Mutational analysis of a nanobody designed against an Arthrobacter DUF6504 protein

The target was a DUF6504 domain-containing protein from Arthrobacter.

Target sequence: MTAHQVDEIDPGSRPLNEEADIRFTARDEPLALRWRGSIWQVRGEPLRWSSSRSWWEPDPAGIMGQGSIMTMQYWRFRAQTGPASPILVFDICSDPRWEGWRLVRVTNLAVH

Starting nanobody, numbered sequentially rather than by an antibody scheme: QVQLVESGGGLVQAGGSLRLSCTASGYTGIIDLWAWYRQAPGKERELVAAILIDGPTAYADSVKGRFTISRDNTKNTVSLQMDSLKPEDTAVYYCNAEVFDDDDGVLDLFWGQGTQVTVSS

Predicted complex (target, then binder):
């Protein structure tokens, strides 16, 4: 029975724009993400950075005012649903135009 | 096969500087992320600095303002300029690369062999 109930999540490297249902530690670091019906536990040290523009967006004509200069906040973290499950890399973004965090990229990880 | 080779480690007095370098060879795809990690004896490996392909950087709080990460995409090299070194910076430093393979959308994670940095007081 359980051998036939394999979760067929295969994200590849997908650009996304979904609300990120994410829990943070008391130090404001990603702890867990609920995604596609599962809880993904963060593993290792998350990476945080900021950017003055979306990586994929053309500069929209003044949508955010003065040449679309907005500071976006990002986290990248690795997570899995259990110790024997595949590890994925998640990128989340905090955009001043949106409330909360948005899941913007999910990528399979192969460790060598 | 893919190799990451670190160089530039050594012994330096507190307050001094070192520059680490790491060069990648044998990979296919694009290096999306370079990072430096370090591991002191008896401690877990920790992130020191990271740089993405389009330029954004991140630093551990303990090194902000003292360390600078940079990358040269034409030479497939990442560097870590380490200034104002302290004895607590003593560790083996590892370069790390996440290589994006556009054919299957997978990030391939590679590690270097490590280079020792020792900061004497």

Every structure and outcome was a computed prediction, with nothing measured in a laboratory.

Round 1. Binder phenylalanine 100, a CDR3 residue resting against target Ser13 and Thr107, was mutated to tyrosine. Predicted binding was essentially unchanged, and the starting nanobody remained the working design. Tyrosine kept both contacts, so its added hydroxyl appeared neither to help nor to interfere.

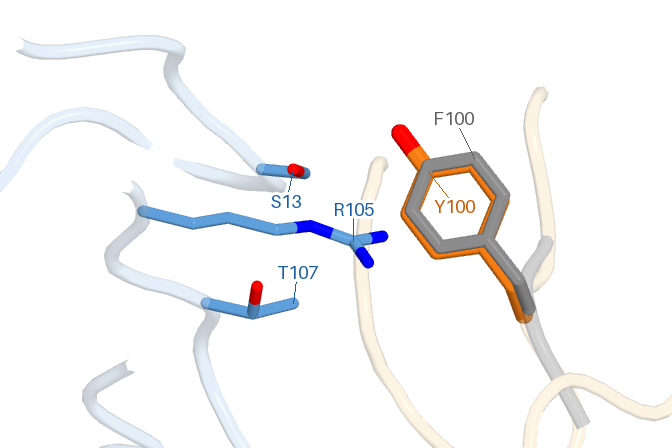
Phenylalanine 100 to tyrosine, with the old side chain gray, the new one orange, and target Ser13, Arg105 and Thr107 blue. Throughout, dashed lines are the polar contacts of just the one model drawn; the text follows the consensus of the predictions, so the two can differ.

Round 2. In CDR1, leucine 33, which lay against the target strand residue Leu47, was changed to aspartate. The variant was predicted to bind far more weakly and was dropped. No reliable complex emerged, possibly because a charged carboxylate made a poor neighbour for a hydrophobic side chain.

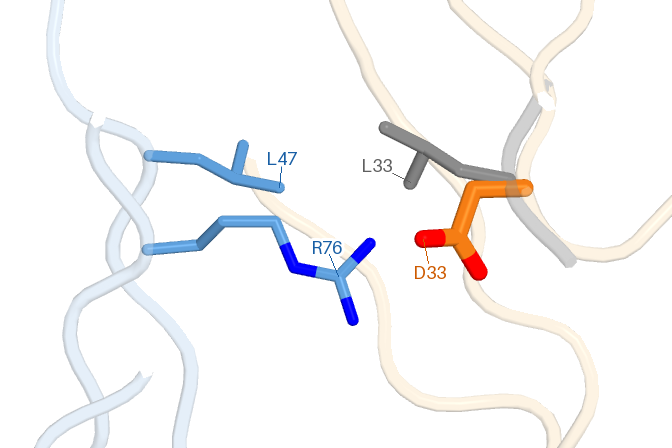
Leucine 33 to aspartate, overlaid on the earlier pose, with target Leu47 and Arg76.

Round 3. Leucine 52 in CDR2, which contacted target Trp49, was mutated to lysine. Predicted binding fell sharply, and the mutation was not kept. The nanobody could not be placed with confidence; a flexible, charged side chain probably covered the indole ring less well than leucine.

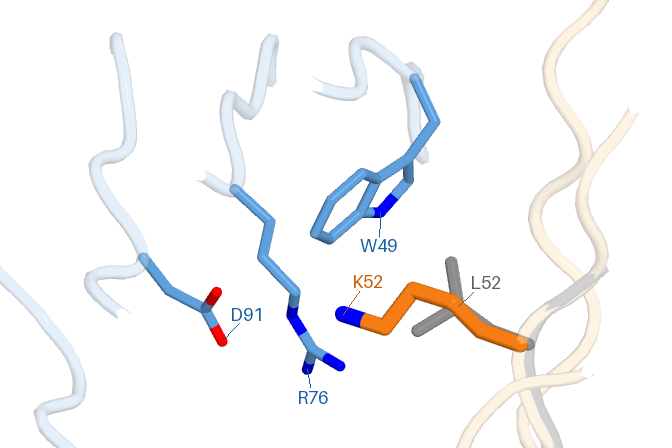
Leucine 52 to lysine, overlaid beside target Trp49, Arg76 and Asp91.

Round 4. Three binder mutations were combined: aspartate 32 to phenylalanine and leucine 33 to glycine in CDR1, and glutamate 98 to aspartate in CDR3. Asp32 had formed a salt bridge with target Arg76, Leu33 had touched target Leu47, and Glu98 had paired with target Arg76 and Arg78. The combination was predicted to bind much more weakly and was discarded. Its placement was uncertain. Removing one acid and shortening another may have disrupted the arginine pairing, but the effects could not be separated.

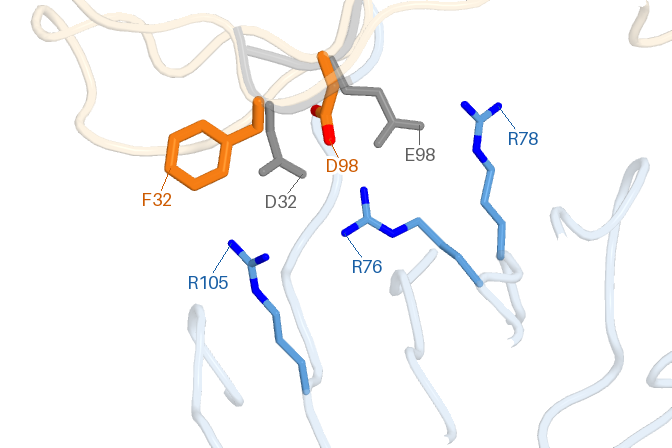
Aspartate 32 to phenylalanine and glutamate 98 to aspartate, overlaid near target Arg76, Arg78 and Arg105.

Round 5. CDR3 received phenylalanine 100 to tyrosine, leucine 107 to valine and leucine 109 to aspartate. Phe100 had touched target Ser13 and Thr107, Leu107 target Val89 and Thr107, and Leu109 target Arg78 and Val111. Both leucines also made backbone hydrogen bonds with the target's C-terminal segment. Binding was predicted to be far weaker, with no dependable pose, and the working design stood. Since tyrosine alone had been neutral, one or both leucine replacements were the likelier cause.

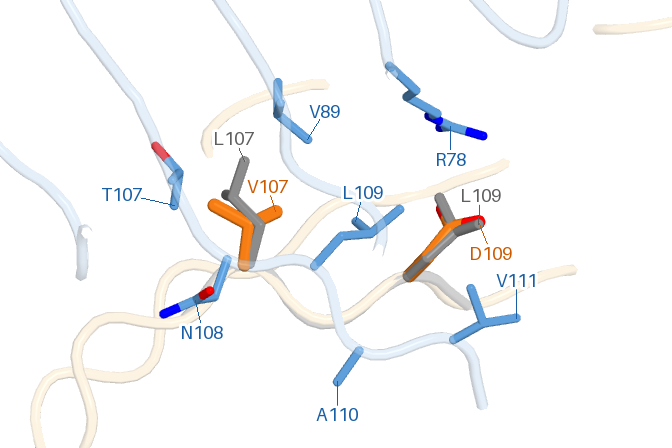
Leucine 107 to valine and leucine 109 to aspartate, overlaid near target Arg78, Val89 and Thr107 through Val111.

Round 6. Proline 56 to alanine in CDR2 accompanied glutamate 98 to histidine and glycine 105 to phenylalanine in CDR3. The original residues had, respectively, contacted target Trp49, paired with target Arg76 and Arg78, and made a backbone hydrogen bond with target Ser13. The variant was predicted to bind far more weakly and was set aside. It yielded no trustworthy complex; the lost charge and the added bulk were both plausible contributors.

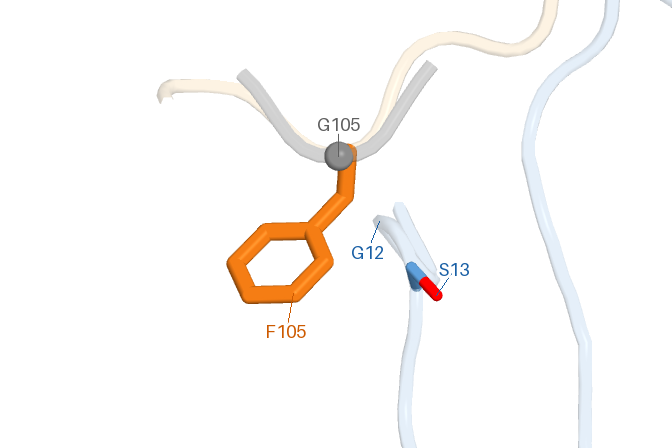
Glycine 105 to phenylalanine, overlaid beside target Gly12 and Ser13.

Round 7. Binder glycine 105, whose backbone bonded to that of target Ser13, was mutated to methionine. Predicted binding weakened greatly, and glycine was retained. No bound arrangement was well supported. In this setting, the loop may have needed glycine's flexibility or lacked room for a long side chain.

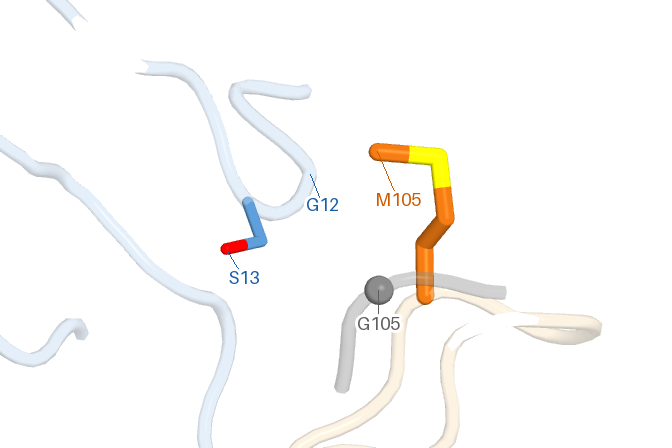
Glycine 105 to methionine, overlaid beside target Gly12 and Ser13.

Round 8. Leucine 109 in CDR3, whose side chain met target Arg78 and Val111, was changed to glutamine. The variant was predicted to bind about as tightly as the working design and was not adopted. Glutamine preserved the backbone hydrogen bonds to target Ala110 and His112 and the Val111 contact, but no longer lay against Arg78. Binder Leu33 also lost its packing with target Leu47. Position 109 apparently did not require a hydrophobic side chain.

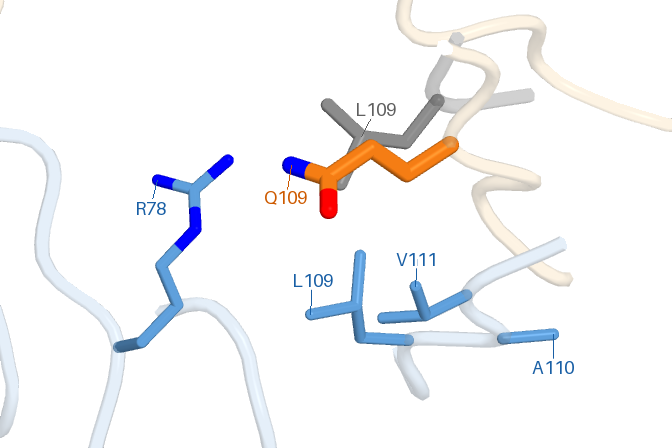
Leucine 109 to glutamine, with target Arg78, Leu109, Ala110 and Val111.

Round 9. Leucine 52, the CDR2 neighbour of target Trp49, was mutated to tyrosine. Much weaker binding was predicted, so leucine stayed. The complex could not be modelled reliably. Taken with the lysine result, this suggested that the site beside the tryptophan suited a compact aliphatic group better than a longer or more polar one.

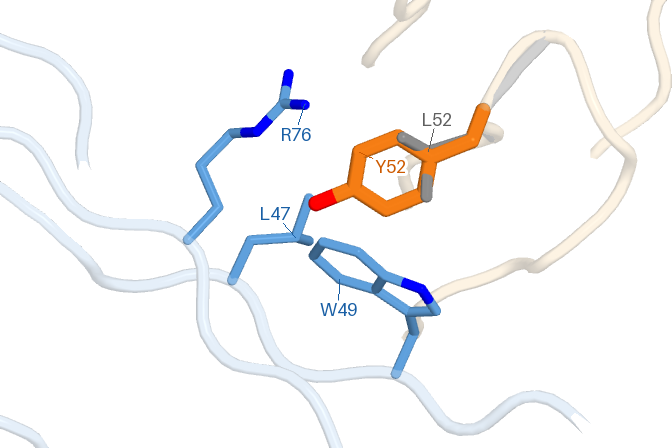
Leucine 52 to tyrosine, overlaid near target Leu47, Trp49 and Arg76.

Round 10. The binder received leucine 52 to phenylalanine, proline 56 to valine and leucine 107 to glycine. The first two positions had contacted target Trp49, and the third target Val89 and Thr107. The variant was predicted to bind far more weakly and was dropped. It had no convincing pose, and because two packing sites had changed together, no single mutation could be blamed.

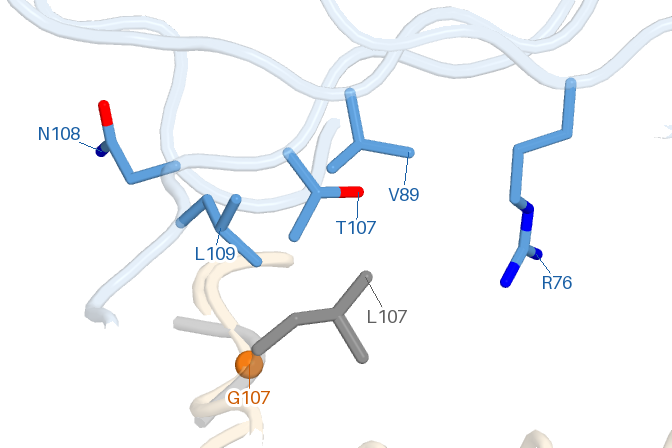
Leucine 107 to glycine, overlaid near target Arg76, Val89 and Thr107 through Leu109.

Round 11. Leucine 33 in CDR1, adjoining target Leu47, was changed to histidine. Predicted binding dropped steeply, and the working design was retained. The nanobody's position was again uncertain. As with aspartate, a polar group of different shape seemed unable to stand in for leucine.

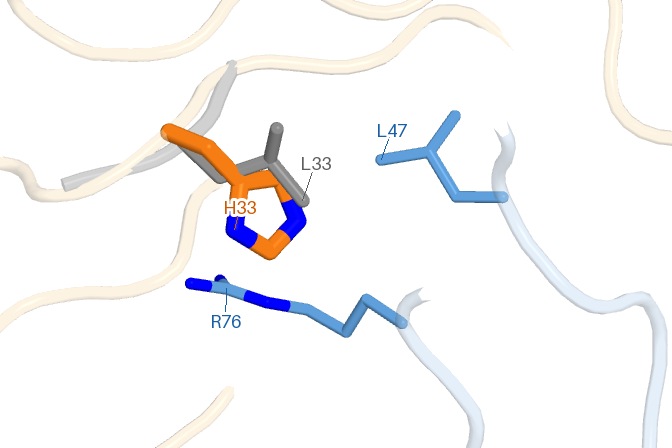
Leucine 33 to histidine, overlaid beside target Leu47 and Arg76.

Round 12. Leucine 109 in CDR3, in contact with target Arg78 and Val111, was mutated to glutamate. The variant was predicted to bind more tightly and became the working design. Glu109 formed a salt bridge with target Arg78 and kept the backbone hydrogen bonds to target Ala110 and His112. Glutamine, similar in size but uncharged, had made no difference, so the gain probably came from placing a negative charge beside the arginine.

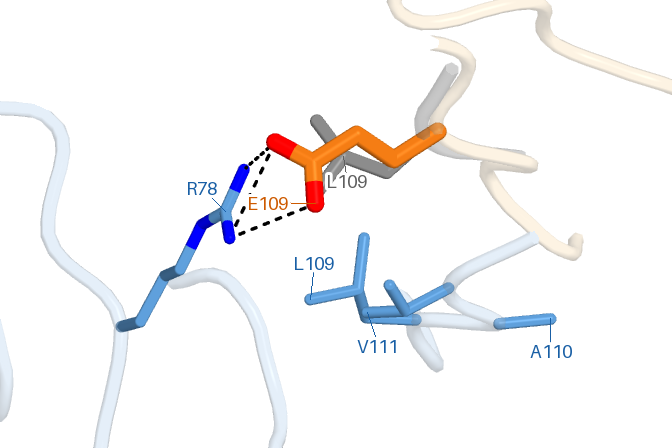
Leucine 109 to glutamate, with target Arg78, Leu109, Ala110 and Val111.

Round 13. Binder glycine 105, which now only grazed target Pro11, Gly12, Ser13, Thr107 and Asn108, was mutated to asparagine. This variant was predicted to bind far more weakly and was not kept. No reliable contacts could be assigned. With its neighbours unchanged, the loop may have been unable to accommodate a side chain here.

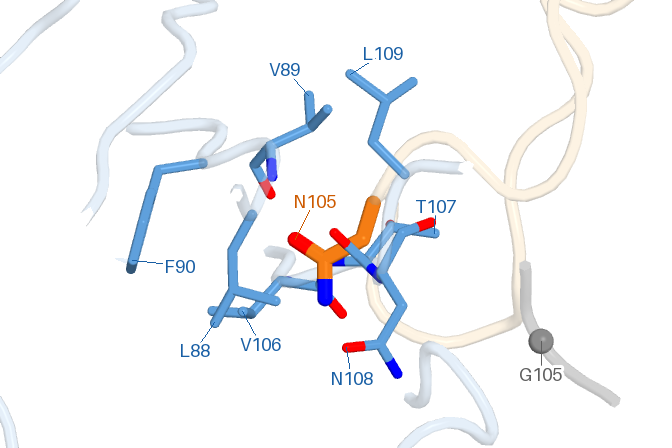
Glycine 105 to asparagine, overlaid near target Leu88 through Phe90 and Val106 through Leu109.

Round 14. Glycine 105 to asparagine was combined with valine 106 to isoleucine and leucine 107 to isoleucine, all in CDR3. Gly105 had made only glancing contacts, Val106 had rested on target Asn108, and Leu107 on target Val89 and Thr107. Predicted binding was far weaker, and the set was discarded. The pose remained unresolved, so the two conservative changes did not offset the effect seen with asparagine alone.

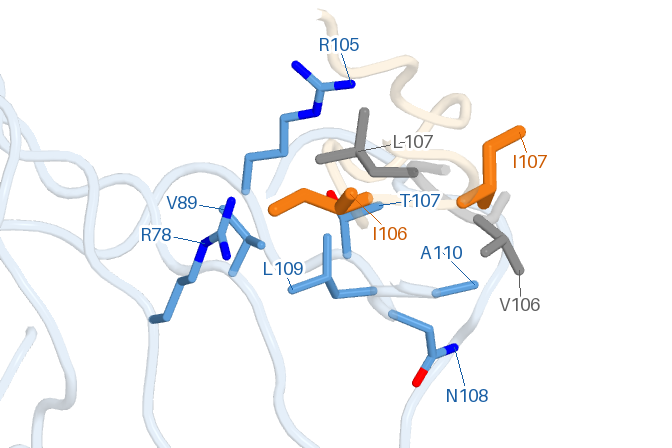
Valine 106 and leucine 107 to isoleucine, overlaid near target Val89, Thr107, Asn108 and Ala110.

Round 15. Aspartate 104, a CDR3 residue with no consistent target contact, was changed to tyrosine. The variant was predicted to bind much more weakly and was dropped. It gave no dependable complex, and the contacts did not explain the loss, although an effect on loop shape or overall charge was possible.

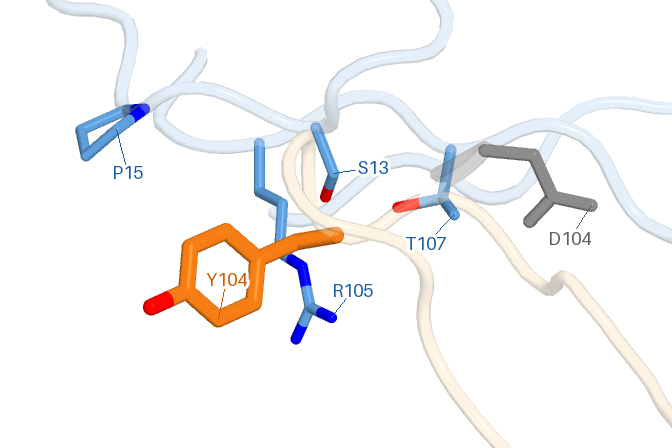
Aspartate 104 to tyrosine, overlaid near target Ser13, Pro15, Arg105 and Thr107.

Round 16. The binder received proline 56 to glycine, phenylalanine 100 to leucine and glycine 105 to asparagine. Pro56 had lain against target Trp49 and Phe100 against target Ser13 and Thr107, while Gly105 had skimmed the surface. The combination was predicted to bind far more tightly and became the working design. Gly56 and Leu100 made only light contact. Asn105, however, rested against target Arg14 and Thr107, hydrogen-bonded to Arg14 and the backbone of target Val106, and bonded through its own backbone to target Asn108. Binder Asp102 gained a salt bridge with target Arg14, and binder Asp108 met target Ala110. Backbone hydrogen bonds from framework Leu47 to target Glu45 and from binder Glu109 to target Ala110 were lost, as was the packing of binder Val106 with target Asn108. Because asparagine alone had been harmful, its fit evidently depended on one or both companion mutations. The smaller residue at 100 may have let CDR3 settle differently, but no variant isolated this.

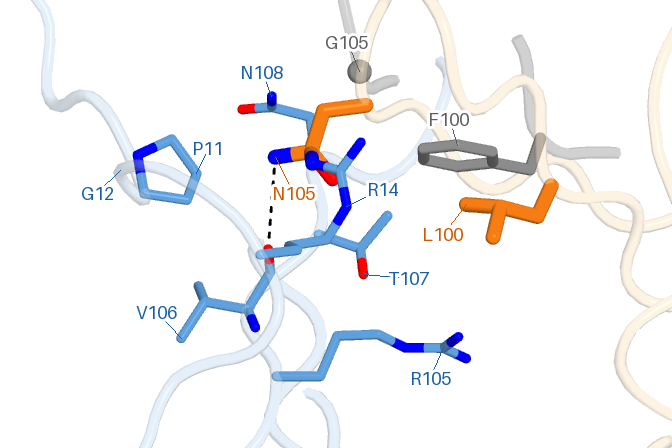
Glycine 105 to asparagine and phenylalanine 100 to leucine, with target Pro11, Gly12, Arg14 and Arg105 through Asn108.

Round 17. Leucine 107 in CDR3, seated on target Val89 and Thr107, was mutated to isoleucine. The variant was predicted to bind more weakly, and leucine was kept. Isoleucine retained both contacts and the backbone bonds to target Asn108 and Ala110, and also reached target Leu109. The contacts therefore did not account for the decline; branching nearer the backbone may have fitted less comfortably.

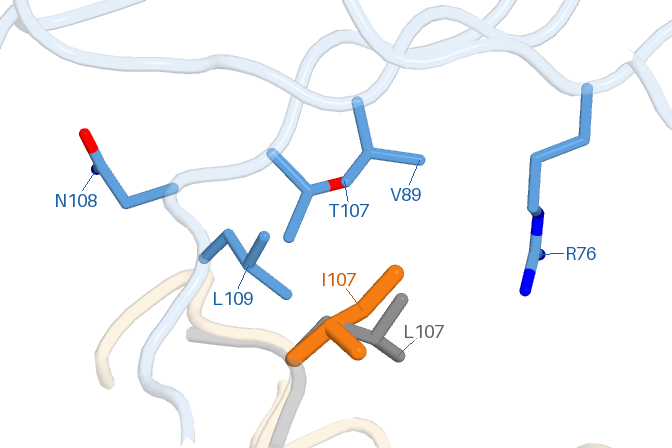
Leucine 107 to isoleucine, with target Arg76, Val89 and Thr107 through Leu109.

Round 18. Leucine 100 in CDR3, which brushed target Arg105 and Thr107, was changed to glutamate. Weaker binding was predicted, and the working design stood. Glu100 nevertheless formed salt bridges with target Arg14 and Arg105. Farther along CDR3, Val106 shifted from target Ala110 to Asn108, Asp108 left Ala110, and Glu109 gained contacts with target Ala110 and Val111. The cost of desolvating the acid or rearranging the loop may have outweighed the new charge pairs.

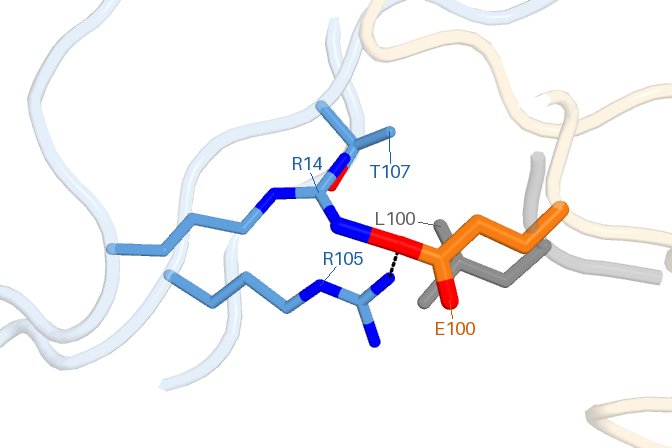
Leucine 100 to glutamate, with target Arg14, Arg105 and Thr107.

Round 19. Leucine 33 in CDR1, now in marginal contact with target Leu47 and Arg76, was mutated to phenylalanine. The variant was predicted to bind far more weakly and was discarded. No reliable pose was obtained. Since charged, polar and aromatic replacements had all fared poorly, leucine's size and shape probably mattered beyond hydrophobicity alone.

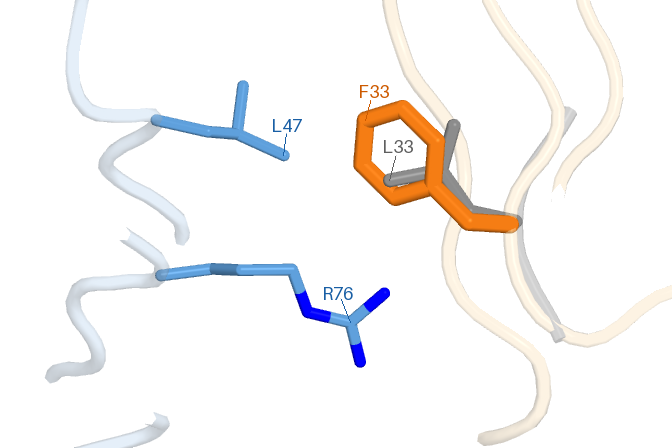
Leucine 33 to phenylalanine, overlaid beside target Leu47 and Arg76.

The best design came from round 16 and was predicted to bind far more tightly than the starting nanobody, with a confidently modelled interface. It carried proline 56 to glycine, phenylalanine 100 to leucine, glycine 105 to asparagine and leucine 109 to glutamate.

Final sequence: QVQLVESGGGLVQAGGSLRLSCTASGYTGIIDLWAWYRQAPGKERELVAAILIDGGTAYADSVKGRFTISRDNTKNTVSLQMDSLKPEDTAVYYCNAEVLDDDDNVLDEFWGQGTQVTVSS

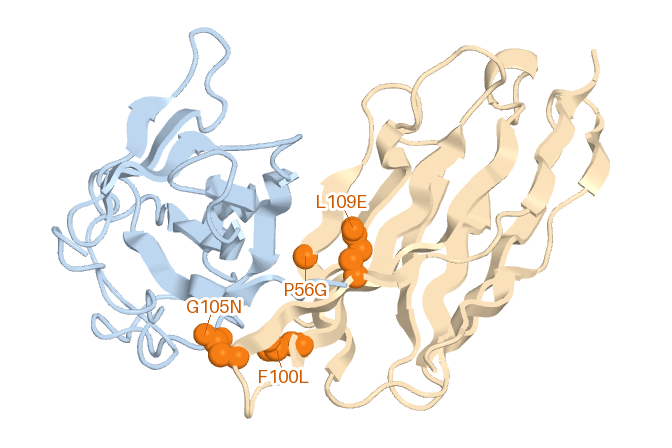
The final complex, with the target pale blue, the binder pale orange and side chains differing from the start as orange spheres.

Overall, the predictions favored acidic binder residues facing the target's arginines: Asp32 with Arg76 and Arg105, Glu98 with Arg76 and Arg78, Asp102 with Arg14, and Glu109 with Arg78. They also favored a CDR3 backbone hydrogen-bonded along target Asn108 and Ala110, with binder Asp54 and Asp108 adding hydrogen bonds to target Ser51 and His112. Leucine was preferred at binder position 33, at 52 against target Trp49, and at 107 against target Val89 and Thr107. A hydrogen-bonding asparagine at binder position 105 was favored only in the company of Gly56 and Leu100. In the binder, the predictions disfavored charged or aromatic residues at 33 and 52, tyrosine at 104, methionine at 105, isoleucine at 107, and glutamate at 100, where additional salt bridges did not bring tighter predicted binding.